# Nanobody variants against a bacterial ClbS/DfsB family four-helix bundle protein

Target sequence: MTLQEIIADIHALNEDLEAYERKYGVLSETFYESYTSGEEPEDDTWMPDWADWAGAYKILFRRREQYPRAIQALRE

Starting nanobody (VHH) sequence: QLQLVESGGGLVQAGGSMRLSCAASGSVAISRSGWHRQAPGKQRELVAAIFSGGTIYDDSVKGRFTISRDNTKNTVYLQMNSLKVEDTAVYYCARRTRGPGGINYWGQGTQVTVSS

Numbering runs sequentially along each chain, with no antibody scheme. All structures and binding outcomes here are computed, and none is measured.

The site is largely helical. On its acidic side, binder Arg32 forms salt bridges with target Asp16 and Asp52, and binder Arg96 also pairs with Asp16. Nearby, binder Asn104 and Trp106 rest against target Pro48. Binder Leu46 and Ile56 cover a nonpolar patch comprising target Leu13, Gly55 and Ile59. On the basic side, binder Glu45 pairs with target Lys58, and binder Asp59 with target Arg63.

Each trial makes one replacement in the reference, meaning the best binder so far, initially the starting nanobody.

## Trial 1: p.Asn104His

Asn104, in CDR3, hydrogen-bonds to target Tyr20 and Asp49 and lies against Pro48. The predicted effect of histidine is negative, and the reference stands. The variant cannot be placed reliably, so its contacts are unknown. The larger ring may fail to reproduce the hydrogen-bond geometry of the compact amide.

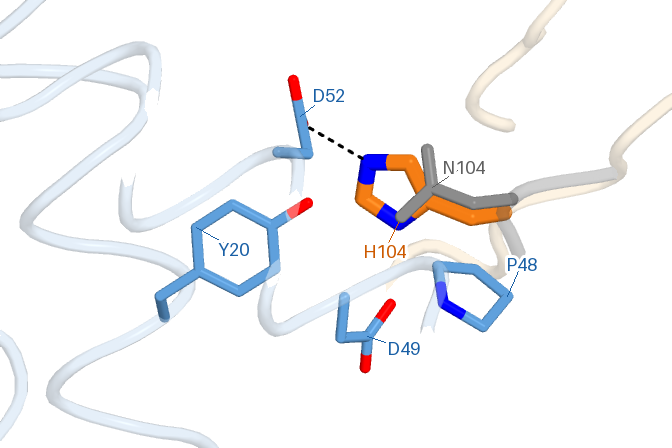
The p.Asn104His site, with the old side chain gray, the new one orange, and target Tyr20, Pro48, Asp49 and Asp52 blue. Only one of the repeated predictions is pictured each time, with dashes for its possible hydrogen bonds; the discussion ignores those that don't recur across predictions.

## Trial 2: p.Gly101Gln

Gly101, in CDR3, only grazes target Lys23. With glutamine the nanobody is more likely to bind, by the model, and this variant becomes the reference. Gln101 still makes only marginal contact with Lys23, while binder Ile56 gains packing against target Asp9. The local contacts do not explain the improvement, though replacing a flexible glycine could steady the loop.

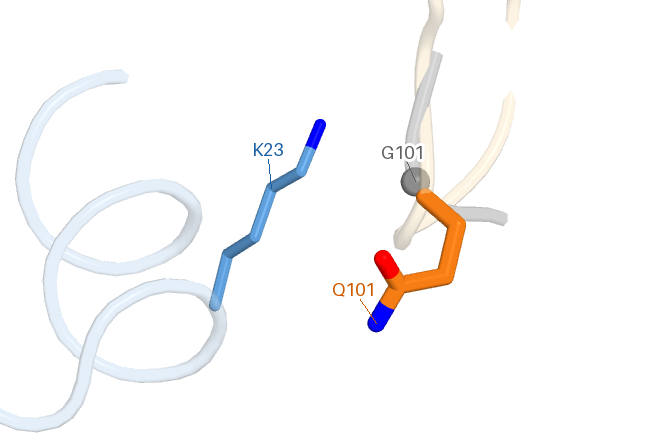
The p.Gly101Gln replacement beside target Lys23.

## Trial 3: p.Arg32Tyr

Arg32, in CDR1, bridges target Asp16 and Asp52. Tyrosine is predicted to destabilize the complex greatly and is not kept. No dependable binding arrangement emerges. A neutral phenol cannot offset two carboxylates, so losing the salt bridges is a plausible cause.

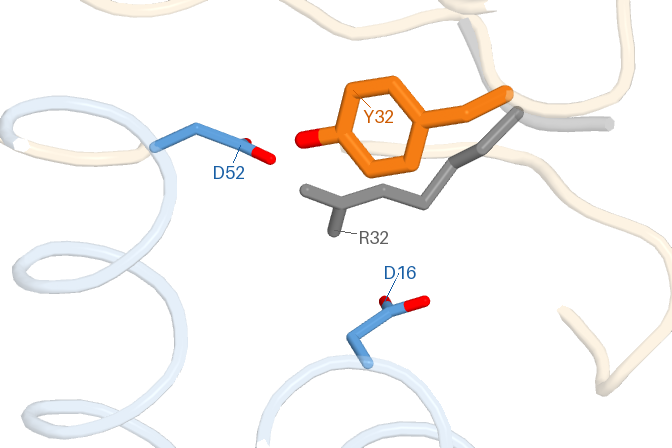
The p.Arg32Tyr variant laid onto the reference pose, with target Asp16 and Asp52.

## Trial 4: p.Asp58Ala

Binder Asp58, in CDR2, makes only glancing contact with target Ile59. Alanine has a strongly negative predicted effect, leaving the reference unchanged. The variant's placement is uncertain, and so slight an original contact does not account for the loss.

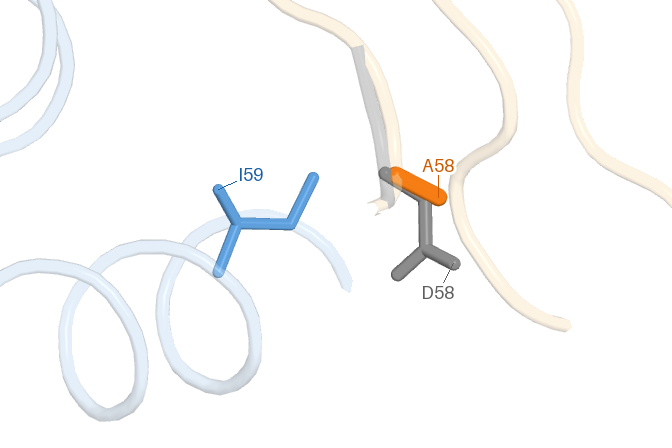
The p.Asp58Ala variant superimposed on the reference pose, near target Ile59.

## Trial 5: p.Asp58Gln

The same aspartate, at the edge of target Ile59, becomes a longer, neutral amide. By the model, this variant is far less likely to bind, and it is dropped. Its contacts cannot be assigned with confidence. Polarity alone apparently does not substitute for aspartate.

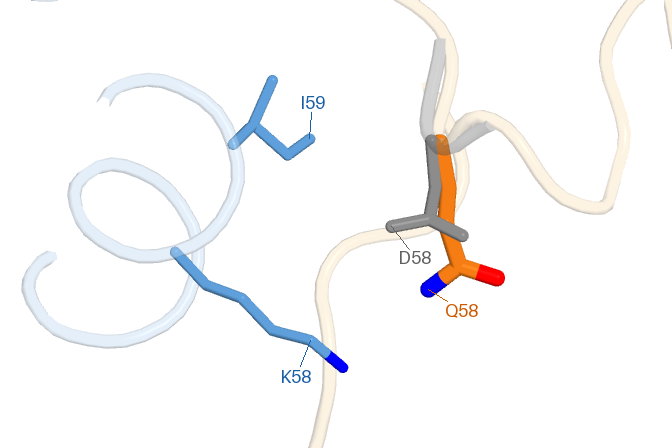
The p.Asp58Gln variant overlaid on the reference pose, with target Lys58 and Ile59.

## Trial 6: p.Asp58Ser

Serine puts a small hydroxyl where Asp58 brushes target Ile59. The predicted effect is strongly negative, so aspartate stays. The model finds no trustworthy placement. A short side chain that can hydrogen-bond seems insufficient, which points to a role for the carboxylate itself.

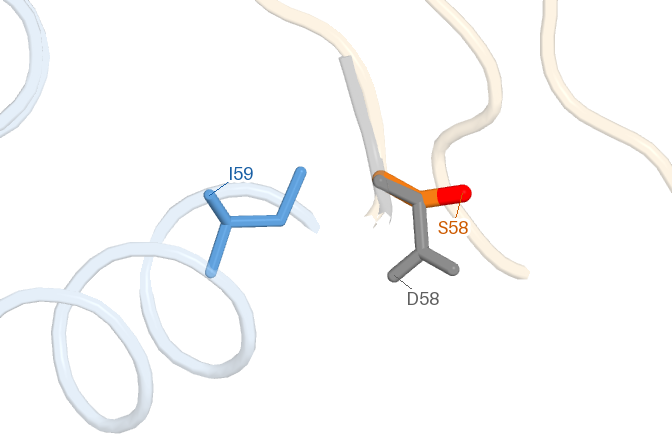
The p.Asp58Ser variant placed on the reference pose, beside target Ile59.

## Trial 7: p.Gly102Phe

Gly102, in CDR3, has minimal contact with target Lys23. Phenylalanine is predicted to stabilize the complex and joins Gln101 in the reference.

Phe102 packs against target Ala19, Tyr20 and Lys23, and its backbone hydrogen-bonds to Lys23. Elsewhere, binder His36 gains a hydrogen bond to target Asp52, while binder Gln43 loses one to the backbone of target Tyr35. The benefit probably comes from covering the surface formed by a methyl group, an aromatic ring and the hydrocarbon stem of lysine, which glycine has no side chain to reach.

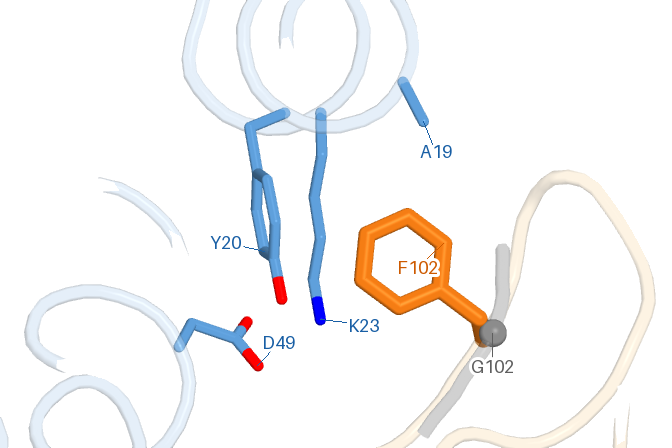
The p.Gly102Phe replacement among target Ala19, Tyr20, Lys23 and Asp49.

## Trial 8: p.Phe51Ser

Binder Phe51, in CDR2, rests on target Ala12. The predicted effect of serine is positive, and the reference now carries Ser51, Gln101 and Phe102.

Ser51 just skims target Asp16, and binder Leu46 gains packing against target Ala56. Binder Arg96 exchanges its salt bridge with Asp16 for a hydrogen bond to that residue's backbone. The hydrogen bond from binder His36 to target Asp52 disappears, as does the salt bridge from binder Glu45 to target Lys58. Removing the bulky ring may let the surfaces settle together better, although these mixed changes establish no single cause.

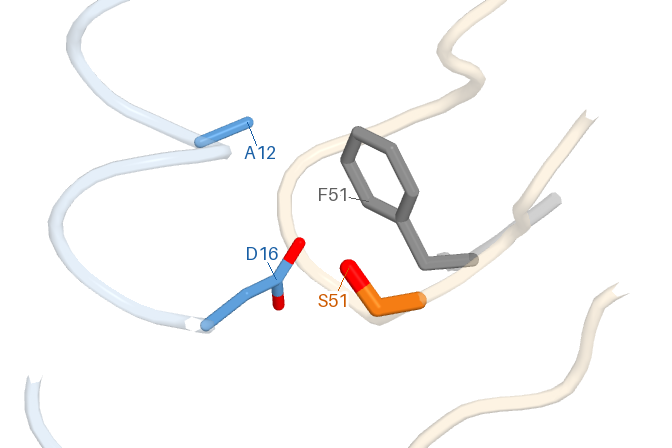
The p.Phe51Ser replacement with target Ala12 and Asp16.

## Trial 9: p.Arg32Thr

In this reference, Arg32 lies against target Asp16 and forms salt bridges with both Asp16 and Asp52. Threonine makes binding much less likely, by the model, and is not carried forward.

Thr32 scarcely reaches Asp16. Binder His36 and Asn104 gain hydrogen bonds to target Asp52, and Arg96 returns to a salt bridge with Asp16, while binder Leu46 and Asn104 lose packing on target Ala56 and Pro48, respectively. As with tyrosine, the likely problem is the absence of a long, positive side chain between the two acids.

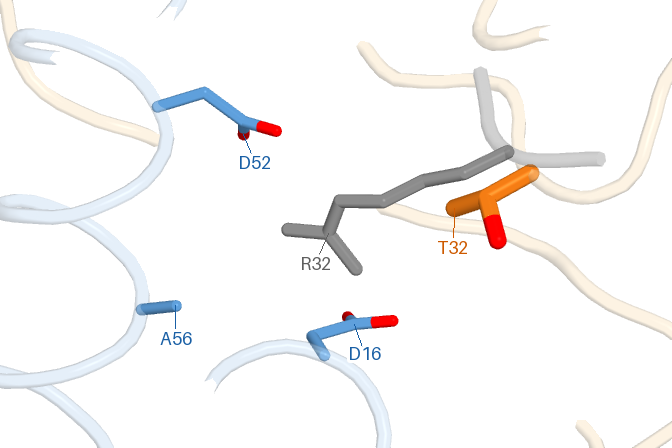
The p.Arg32Thr replacement with target Asp16, Asp52 and Ala56.

## Trial 10: p.Phe102Tyr

Phe102 covers target Ala19, Tyr20 and Lys23, and tyrosine adds a hydroxyl to its ring. This is predicted to destabilize the complex substantially, so phenylalanine remains.

Tyr102 keeps the Ala19 contact and the backbone hydrogen bond to Lys23, but no longer packs against Tyr20 or Lys23. Among other shifts, binder Leu46 leaves target Ala56 and binder Gln43 meets target Tyr35. The hydroxyl needs both room and a polar partner, and may push the ring off its seat.

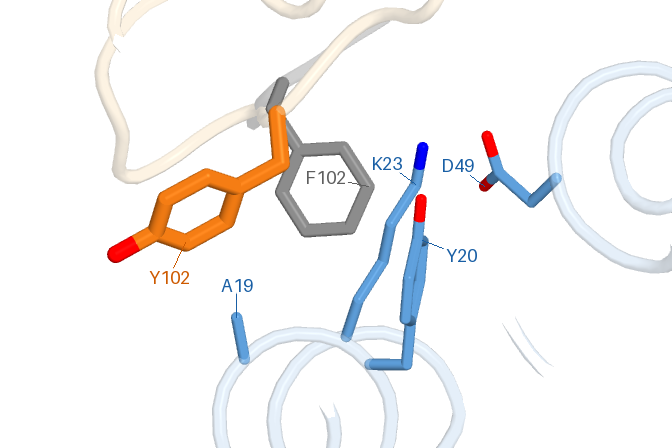
The p.Phe102Tyr replacement beside target Ala19, Tyr20, Lys23 and Asp49.

## Trial 11: p.Arg96Glu

Arg96, in CDR3, donates a hydrogen bond to the backbone of target Asp16. Reversing its charge has a large negative predicted effect, and the reference holds.

Glu96 sits close to the similarly charged target Asp52, and binder Asn104 loses its packing on target Pro48. New salt bridges from binder Glu45 and Asp58 to target Lys58 do not compensate. Losing arginine's reach and charge probably matters, with repulsion as an added cost.

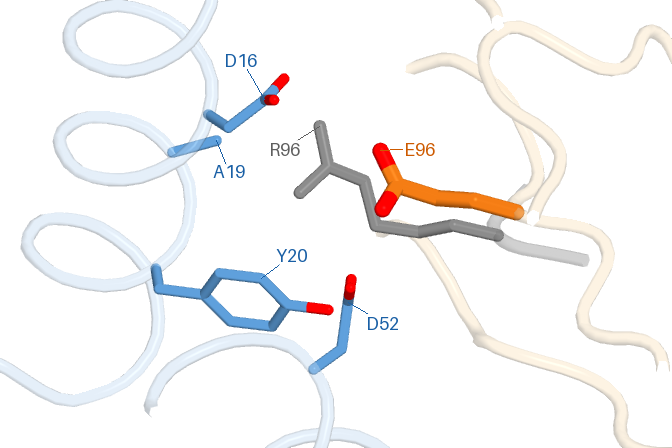
The p.Arg96Glu replacement with target Asp16, Ala19, Tyr20 and Asp52.

## Trial 12: p.Asp58Lys

Binder Asp58 still only grazes target Ile59. With lysine here, the model rates binding as far less likely, and the variant is set aside. No reliable pose is available. Repulsion from target Lys58 is conceivable, but the neutral replacements also fare badly, making loss of aspartate the simpler explanation.

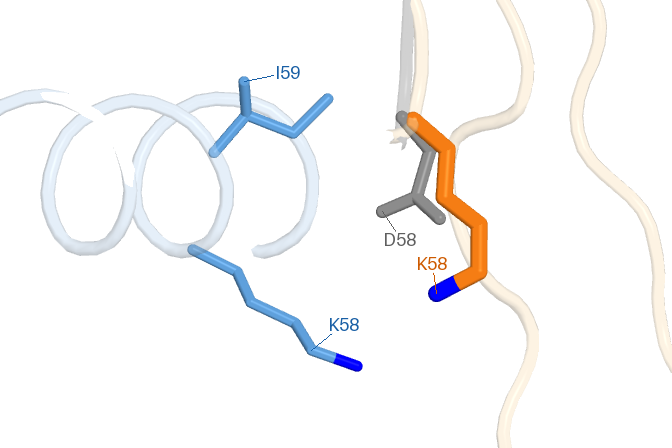
The p.Asp58Lys variant laid onto the reference pose, with target Lys58 and Ile59.

## Trial 13: p.Arg96Asn

A short, neutral amide replaces the arginine that bonds to the backbone of target Asp16. The predicted effect is strongly negative, and Arg96 is retained. Asn96 makes only faint contact with target Asp52, and the backbone bond is gone. Together with the glutamate result, this suggests that the position needs length and positive charge, beyond simply avoiding repulsion.

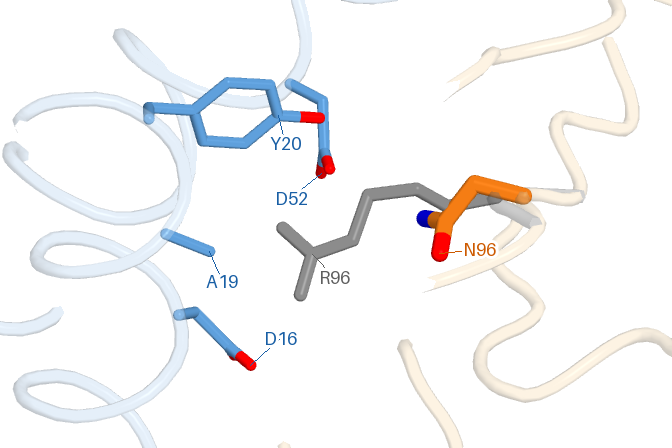
The p.Arg96Asn replacement near target Asp16, Ala19, Tyr20 and Asp52.

## Trial 14: p.Asp58Arg

Arginine takes the place of Asp58, which lightly touches target Ile59. It is predicted to destabilize the complex severely and is not adopted. The binding geometry is unresolved. Aspartate may support the nanobody's own local structure next to Tyr57 and Asp59, which both engage target Arg63, but the interface contacts cannot confirm this.

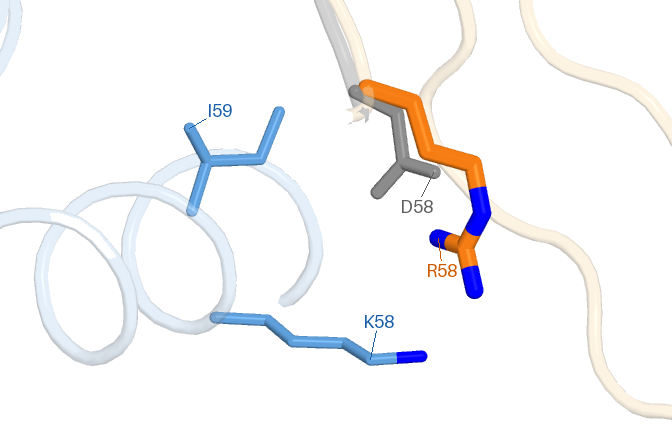
The p.Asp58Arg variant superimposed on the reference pose, near target Lys58 and Ile59.

## Trial 15: p.Phe102Glu

Glutamate replaces the ring lying across target Ala19, Tyr20 and Lys23. By the model, the variant is much less likely to bind, so the reference is unchanged. Glu102 retains only the backbone hydrogen bond to Lys23. Binder Leu46 also loses target Ala56, and Arg96 loses its bond to the target Asp16 backbone. As with tyrosine, the reduced nonpolar packing probably drives the decline.

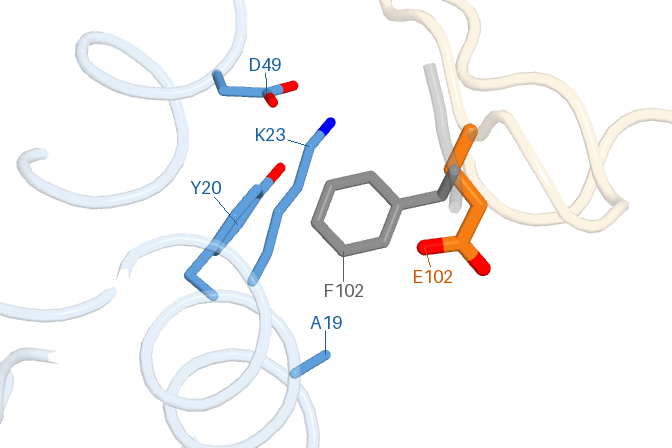
The p.Phe102Glu replacement among target Ala19, Tyr20, Lys23 and Asp49.

## Trial 16: p.Asn104Glu

Asn104 contacts target Pro48 and hydrogen-bonds to Tyr20 and Asp49. For glutamate the predicted effect is strongly negative, and asparagine stays. The model cannot settle on a credible complex. Like histidine, glutamate may be too large for this hydrogen-bonding arrangement, and it would also bring negative charge near target Asp49 and Asp52.

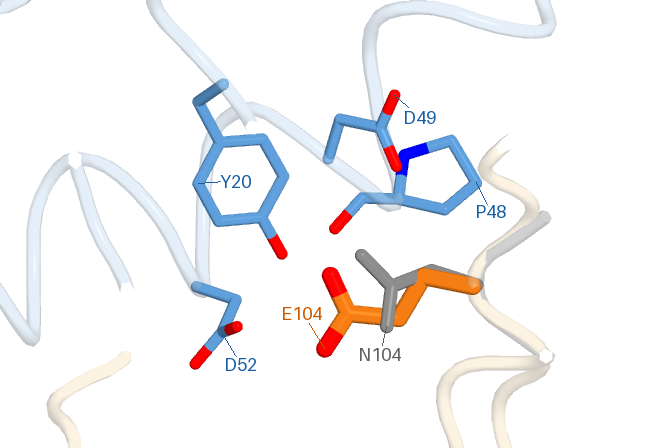
The p.Asn104Glu variant overlaid on the reference pose, with target Tyr20, Pro48, Asp49 and Asp52.

## Final design and target preferences

The best design carries p.Phe51Ser + p.Gly101Gln + p.Gly102Phe. By the model it is far more likely to bind than the start, and its interface is predicted with confidence.

Final sequence: QLQLVESGGGLVQAGGSMRLSCAASGSVAISRSGWHRQAPGKQRELVAAISSGGTIYDDSVKGRFTISRDNTKNTVYLQMNSLKVEDTAVYYCARRTRGPQFINYWGQGTQVTVSS

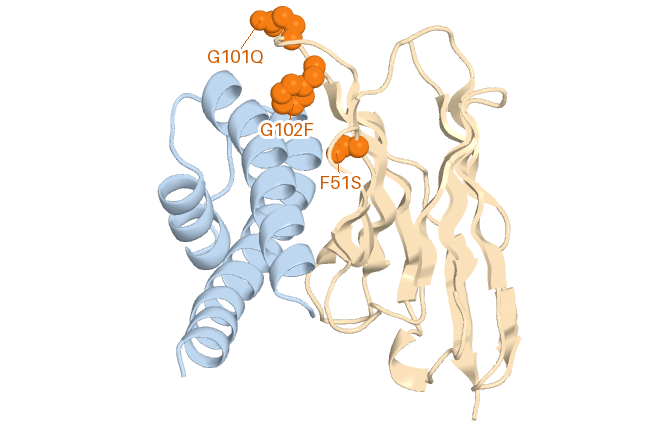
The whole final complex, with the target pale blue, the binder pale orange and side chains that differ from the start as orange spheres.

The predictions favor long, positive side chains facing target Asp16 and Asp52, supplied by binder Arg32 and Arg96. They favor a compact amide at binder position 104 for target Tyr20 and Asp49, and phenylalanine at 102 over target Ala19, Tyr20 and Lys23. In the binder they also prefer serine to phenylalanine at 51, glutamine to glycine at 101, and aspartate to every alternative tried at 58, although these residues hardly touch the target.

Binder Leu46, Ile56 and Trp106 provide further nonpolar packing, and binder Asp59 pairs with target Arg62 and Arg63, but no trial tests these positions. The predictions argue against neutral or acidic substitutes for the arginines, larger residues at 104, added polarity at 102, and treating Asp58 as dispensable because its contact is slight.